The starting design was a 68-residue helical minibinder set against an ABM domain-containing protein. All structures and binding outcomes described here came from computation, not from experiment.

Target sequence: MSEKIYCVASFKPKPGKEEAVFKALQGLEPNAHREDACIHYTVTRQIDNPFAQGTSYPIVFHEIWASREEFEAHCQRKEIQDFFAQHVEAPDGDIEDANVCVYTDEPWNFDAPKV

Starting binder sequence: MSSAQLMFGSFKFAHNIRRALEEGKISEKEYEEKREMLKEMILDAMEKAESEVEREALKSLYEKLFER

Folding the sequences together gives this model.
Amino acid sequence: MSEKIYCVASFKPKPGKEEAVFKALQGLEPNAHREDACIHYTVTRQIDNPFAQGTSYPIVFHEIWASREEFEAHCQRKEIQDFFAQHVEAPDGDIEDANVCVYTDEPWNFDAPKV
Amino acid sequence: MSSAQLMFGSFKFAHNIRRALEEGKISEKEYEEKREMLKEMILDAMEKAESEVEREALKSLYEKLFER
Repeated sequence: MSEKIYCVASFKPKPGKEEAVFKALQGLEPNAHREDACIHYTVTRQIDNPFAQGTSYPIVFHEIWASREEFEAHCQRKEIQDFFAQHVEAPDGDIEDANVCVYTDEPWNFDAPKV
Repeated sequence: MSSAQLMFGSFKFAHNIRRALEEGKISEKEYEEKREMLKEMILDAMEKAESEVEREALKSLYEKLFER
């Protein structure tokens, strides 16, 4: 069975660029949805929750891919590389920081205890 | 390291060292050394790539970072 990949990509816009960054990220959704292995691909913005503790970046991409191989293929596409080059790497880019976390729902595999 | 980790990490690293240089936290020499280290990492990954699709994606990454 293919190993599903869950991705949480968090984005910190530069001050005043929140809407521009959100819209640019939304623009990636149509082509990703055409990829057969894309199970979920949606950008969200944080809303108030009075019981939340700590802080997080205000914009998060939620992704689920059918396999690790298909997730890797998505990440290598020209549109994705162009987005990061333009918005993260470029000096005039609208994103101050991005953090891409990748997860599996496979069980933990602990080492055997030493005797 | 996966090619996705290298792709995302490379753009973030390039951004971070440019900001460090602009903020005076590293010298121009340190900046150029870190740029060269990143270049070597990508070239090594291209040599070790297991598919032509992966190799072409890494070449595109290299071009976007170093040939613009």

Binder helix 1 formed most of the interface. Its Met7, Phe8 and Phe11 covered a patch including target Cys75, Phe84, Ala85 and Val100, while Lys12 and Arg19 paired with target Asp97 and Glu96. Helix 3 lay alongside, meeting target Gln76, Gln81, Asp82 and Glu89. Each mutant was built on the best design so far, called the reference, and compared with it.

## Mutant 1

Within the binder, Phe11→Trp/His15→Tyr/Ala57→Gln greatly decreased predicted affinity. Phe11 had nestled among target Gln81, Phe84, Ala85 and Glu89, His15 against Val88, and Ala57 against Gln76. The mutant could not be placed reliably. Enlarging these side chains may have crowded the interface, though no single swap could be blamed.

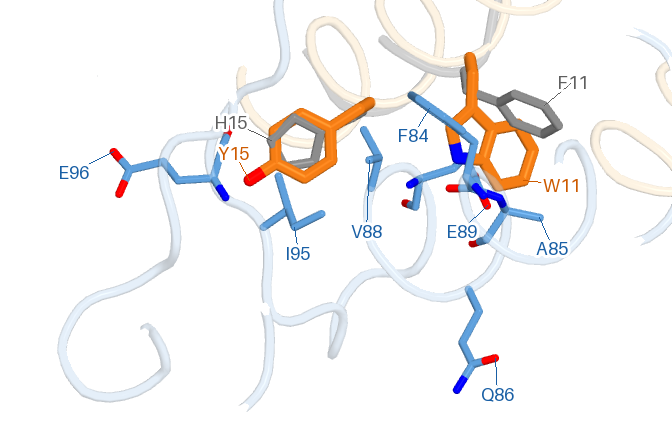
Phe11→Trp/His15→Tyr overlaid on the reference pose near target Phe84, Val88 and Glu89, with old side chains gray, new ones orange and target residues blue. Dashes in these pictures mark polar contacts in a single prediction; the discussion ignores those that don't recur across predictions.

## Mutant 2

Against the target, Lys12→Val/Arg18→Gln/Ala57→Leu was predicted to perform far worse than the reference. Lys12 had formed a salt bridge with target Asp97 and a hydrogen bond to the Ala98 backbone, and Arg18 had bonded to the Glu89 backbone. No dependable pose emerged. Removing positive charges beside this acidic stretch plausibly hurt, as might the added bulk at binder position 57.

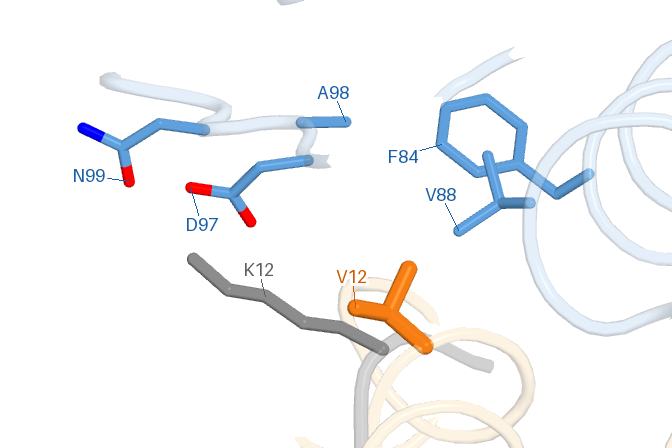
Lys12→Val overlaid on the reference pose near target Asp97 and Ala98.

## Mutant 3

In the model, His15→Arg seemed to bind more strongly than the reference. Arginine kept histidine's contact with target Val88 and its bond to the Glu96 backbone, exchanging a Val88 backbone bond for a salt bridge with Asp97. Its reach and charge probably suited this acidic edge. Binder Arg19 and Lys64 also gained hydrogen bonds, and the swap was carried forward.

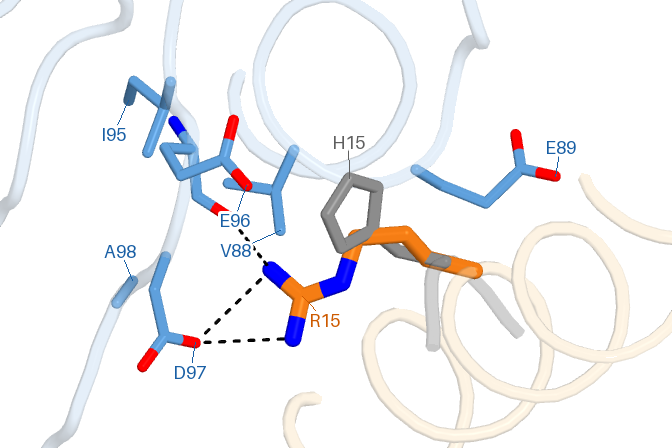
His15→Arg beside target Val88, Glu96 and Asp97.

## Mutant 4

Phe11→Asp/Glu54→Asp/Ser60→Ala appeared highly detrimental to predicted binding. No trustworthy pose was obtained. Aspartate would put a negative charge where Phe11 had met target Phe84 and Glu89, and alanine could not retain Ser60's hydrogen bond to target Gln81. Both seemed likelier causes than shortening Glu54, which had only grazed target Gln76.

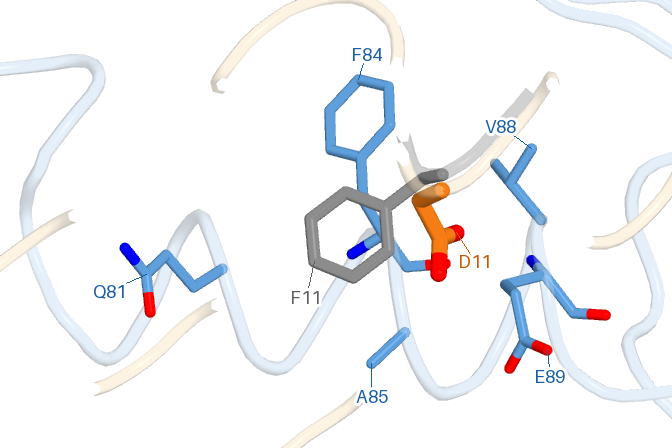
Phe11→Asp overlaid on the reference pose near target Phe84, Ala85 and Glu89.

## Mutant 5

Ala4→Asn was predicted to render the binder far less potent at binding than the reference. Ala4 had rested on target Cys75, with its backbone bonded to Glu72. This swap alone left the binding pose uncertain, suggesting that there was little room for a larger side chain.

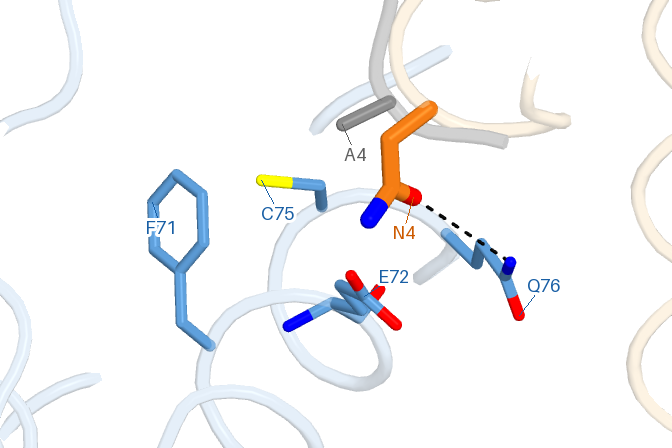
Ala4→Asn beside target Glu72 and Cys75.

## Mutant 6

The Arg15→Gln change decreased the binder's computed affinity. Glutamine bonded to the backbones of target Val88 and Glu96, as histidine had, but lacked the Asp97 salt bridge. Binder Lys12 also lost its bond to target Ala98. The regained backbone bond apparently did not compensate, and Arg15 stayed.

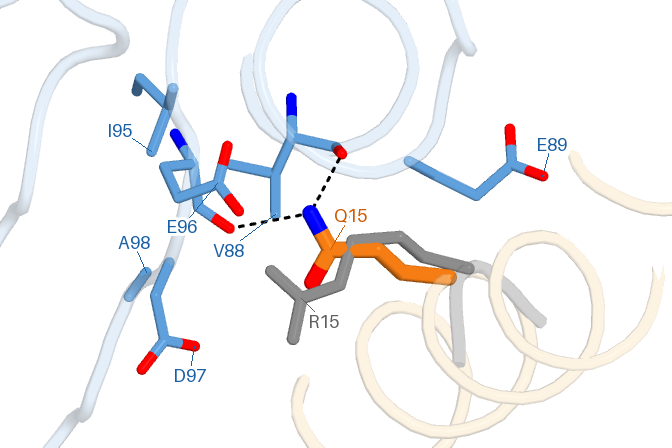
Arg15→Gln beside target Val88, Glu96 and Asp97.

## Mutant 7

Lys64→Leu performed better than the reference in the prediction. Lysine had formed a salt bridge with target Asp82 and a hydrogen bond with Gln81. Leucine gave up both and lay against Gln81 and Ala85. Nonpolar packing on this target helix may have been worth more than polar contacts that compete with water. Leu64 was retained.

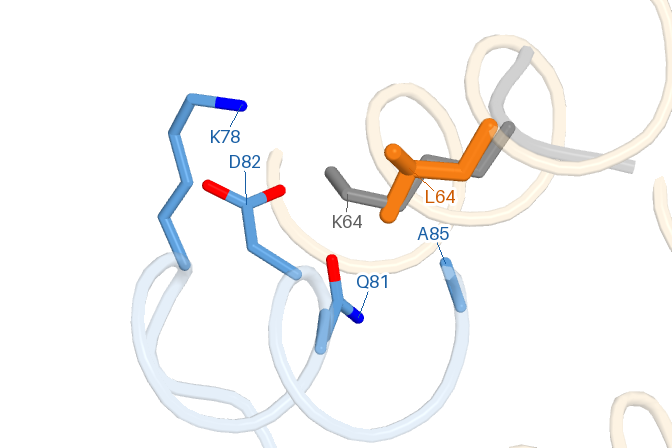
Lys64→Leu beside target Gln81, Asp82 and Ala85.

## Mutant 8

As modelled, Ala4→Ser/Ala14→Ser/Lys39→Arg seemed to bind more strongly than the reference. Ser4 added a hydrogen bond to target Glu72 and Ser14 one to Glu89, each preserving alanine's packing. Binder position 39, on helix 2, had no lasting target contact in either form. Small hydroxyl groups beside carboxylates offered a plausible explanation, although neither serine was tested alone. All three swaps were kept.

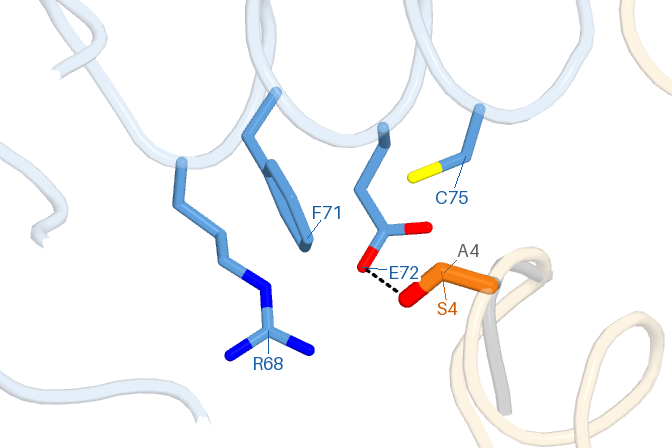
Ala4→Ser beside target Glu72 and Cys75.

## Mutant 9

Val53→Phe/Glu54→Gln/Ser60→Asn appeared beneficial to computed binding. Whereas Val53 had only brushed target Gln76, the larger Phe53 lay on both Ala73 and Gln76. Asn60 preserved the hydrogen bond to target Gln81, and Gln54 remained marginal. Broader packing may have outweighed the loss of a bond between binder Ser2 and target Arg68. The three swaps entered the reference together.

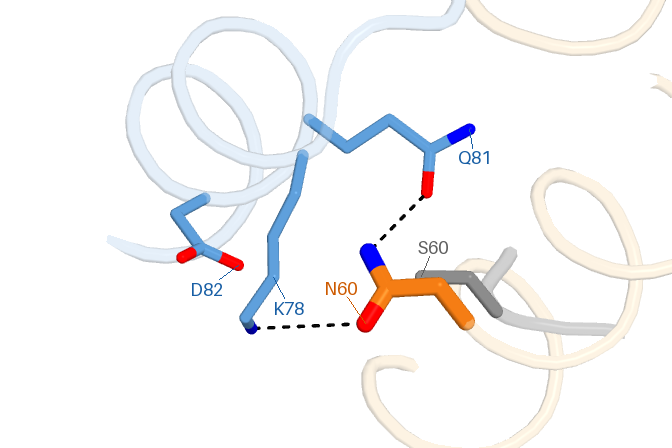
Ser60→Asn beside target Lys78, Gln81 and Asp82.

## Mutant 10

Glu33→Gln left the binder's predicted binding about as potent as that of the reference. Neither residue at this helix 2 position engaged the target steadily, so removing the charge probably mattered little. Binder Arg15 picked up contact with target Val88, but the swap was not adopted.

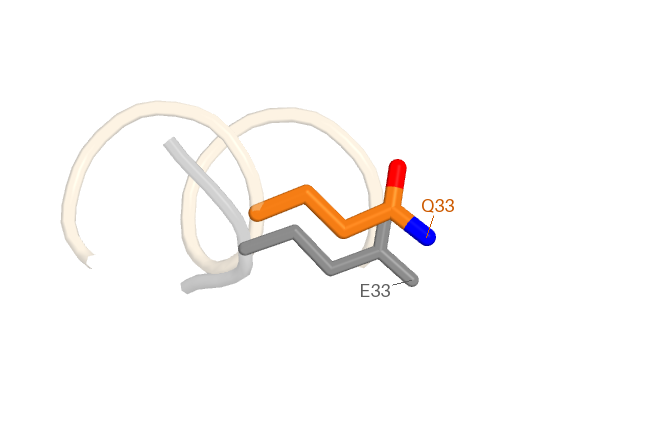
Glu33→Gln, with no target residue near enough to draw.

## Mutant 11

The Ser3→Val change did not appreciably alter modelled affinity. Valine still touched target Gln76, but the backbone bond from this position to Glu72 disappeared. Binder Ser4 rearranged its hydrogen bonds, Asn60 gained packing on target Gln81, and Phe8 lost contact with target Val100. Gains and losses may have cancelled, and Ser3 remained.

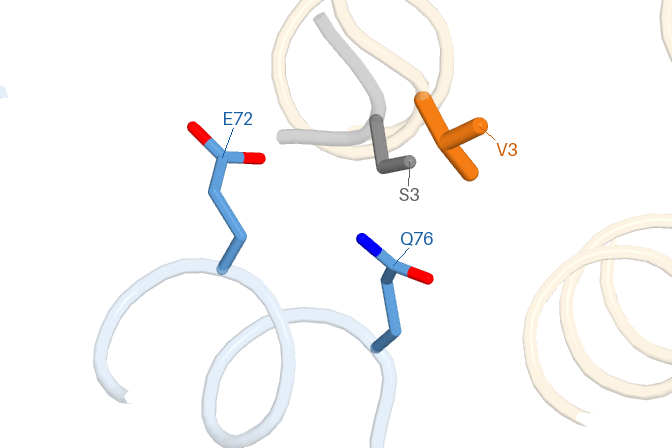
Ser3→Val beside target Glu72 and Gln76.

## Mutant 12

Arg15→Gln/Leu61→Phe/Leu65→Ile was computed to perform far worse than the reference. Gln15 again lacked the salt bridge to target Asp97. Leu61's backbone had bonded to target Gln81, which Phe61 scarcely reached and binder Phe11 no longer packed against. Ile65 maintained contact with target Glu89. Since Gln15 alone had cost less in an earlier reference, disruption around Gln81 may have added to the loss.

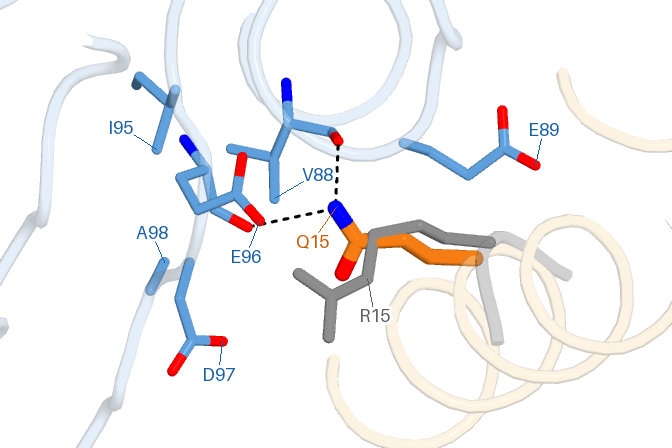
Arg15→Gln near target Val88, Glu96 and Asp97.

## Mutant 13

In the prediction, the binder with Met7→Gln/Leu64→Phe/Arg68→His seemed to bind less strongly than the reference. Gln7 replaced methionine's packing on target Cys75 and Gln81 with hydrogen bonds. Phe64 kept contact with target Ala85 but touched Glu89 instead of Gln81. Binder Arg68 had contacted Ala85 and formed a salt bridge with Glu89, whereas His68 held neither. Any of these changes could have contributed, and none was kept.

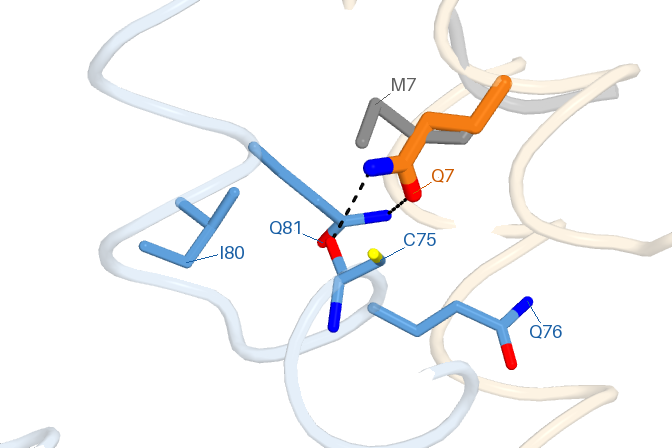
Met7→Gln beside target Cys75 and Gln81.

## Mutant 14

Asn16→Asp appeared inconsequential for predicted binding. Although it sat on the binder's main interface helix, position 16 made no persistent target contact before or after. Binder Lys12 lost its bond to the target Ala98 backbone without evident cost. The reference was unchanged.

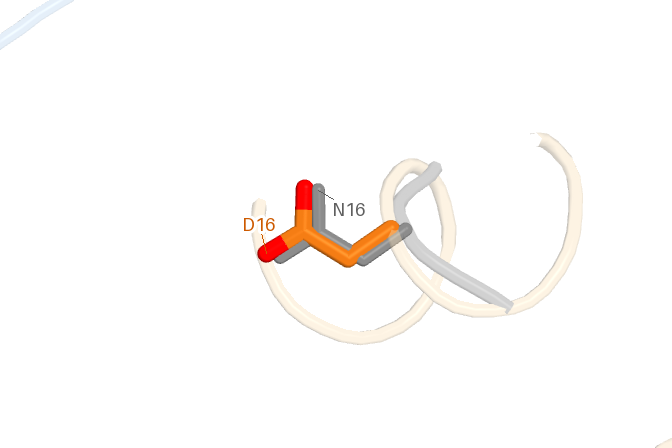
Asn16→Asp, with no target residue close enough to show.

## Mutant 15

Ser4→Leu/Phe8→Tyr/Phe11→Met was predicted to make the binder much less potent at binding than the reference. Leu4 lost the hydrogen bonds to target Glu72. Tyr8 bonded to the target Cys75 backbone but gave up Val100, while Met11 retained phenylalanine's partners. Binder Ser3 and Met7 also lost contacts. Bulk at position 4 or a hydroxyl in the nonpolar patch may have unsettled helix 1, but the effects were not separated.

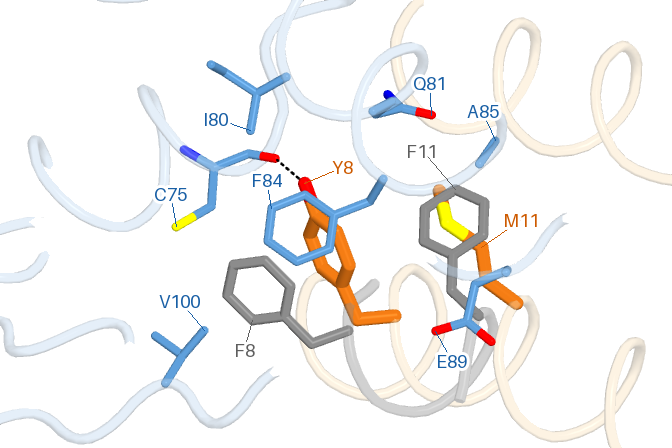
Phe8→Tyr/Phe11→Met near target Cys75, Phe84, Ala85 and Val100.

## Mutant 16

Within the binder, Leu6→Phe/Arg15→Met/Glu23→Ala increased predicted affinity. Met15 exchanged arginine's polar contacts with target Glu96 and Asp97 for packing against Val88 and Glu89, so the salt bridge was evidently dispensable here. Binder positions 6 and 23 had no steady partner on the target, though indirect effects could not be excluded. All three swaps were carried forward.

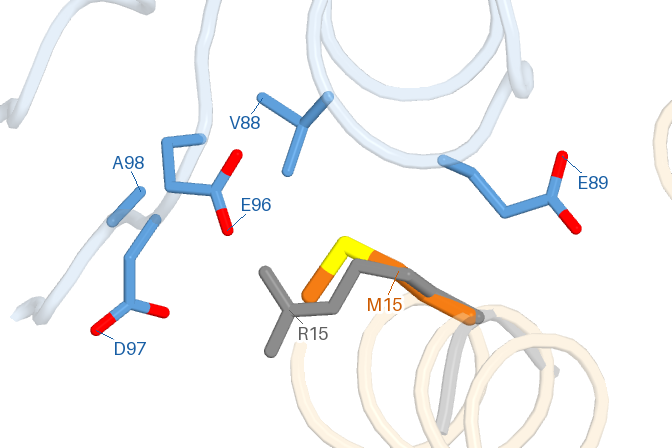
Arg15→Met beside target Val88, Glu89, Glu96 and Asp97.

## Mutant 17

Against the target, Met15→Tyr was predicted to perform far worse than the reference. Tyrosine still touched target Val88 and Glu89 and added a hydrogen bond to Asp97, so the contacts did not explain the drop. A rigid ring may have fitted less comfortably than a flexible chain.

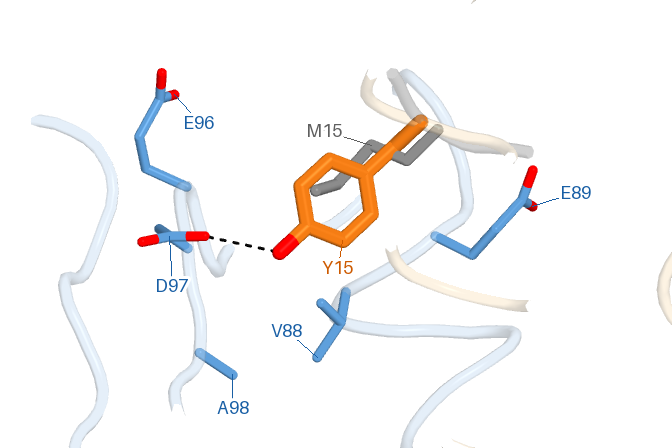
Met15→Tyr beside target Val88, Glu89 and Asp97.

## The resulting design

Mutant 16 was the best overall, with a confidently modelled interface and far better predicted binding than the start. It carried Ala4→Ser/Leu6→Phe/Ala14→Ser/His15→Met/Glu23→Ala on helix 1, Lys39→Arg on helix 2, and Val53→Phe/Glu54→Gln/Ser60→Asn/Lys64→Leu on helix 3.

Final binder sequence: MSSSQFMFGSFKFSMNIRRALEAGKISEKEYEEKREMLREMILDAMEKAESEFQREALKNLYELLFER

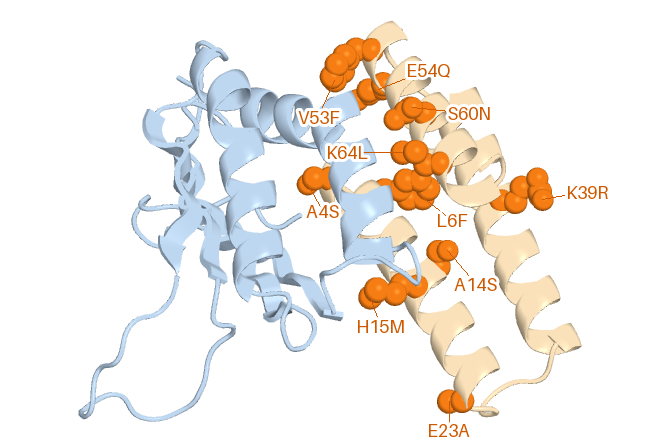
The final complex, with the target pale blue, the binder pale orange and side chains that differ from the start as orange spheres.

The predictions favored a nonpolar center of binder Met7, Phe8 and Phe11 over target Cys75, Phe84, Ala85 and Val100, flanked by binder Lys12, Arg18 and Arg19 facing target Asp97, Glu89 and Glu96. Small hydrogen-bond donors at binder positions 4 and 14 appeared to suit target Glu72 and Glu89, and position 15 did best with a long, flexible methionine or arginine. On helix 3, the favored designs packed Phe53 and Leu64 against the target and kept a hydrogen-bonding residue at position 60 for target Gln81.

The clearest choices to avoid, judged from predictions for single swaps, were asparagine at binder position 4 and glutamine or tyrosine at 15. Combined swaps also argued, less directly, against bulk at 4 or 57, removing the charges at 12 and 18, and replacing the nonpolar center at 7, 8 and 11.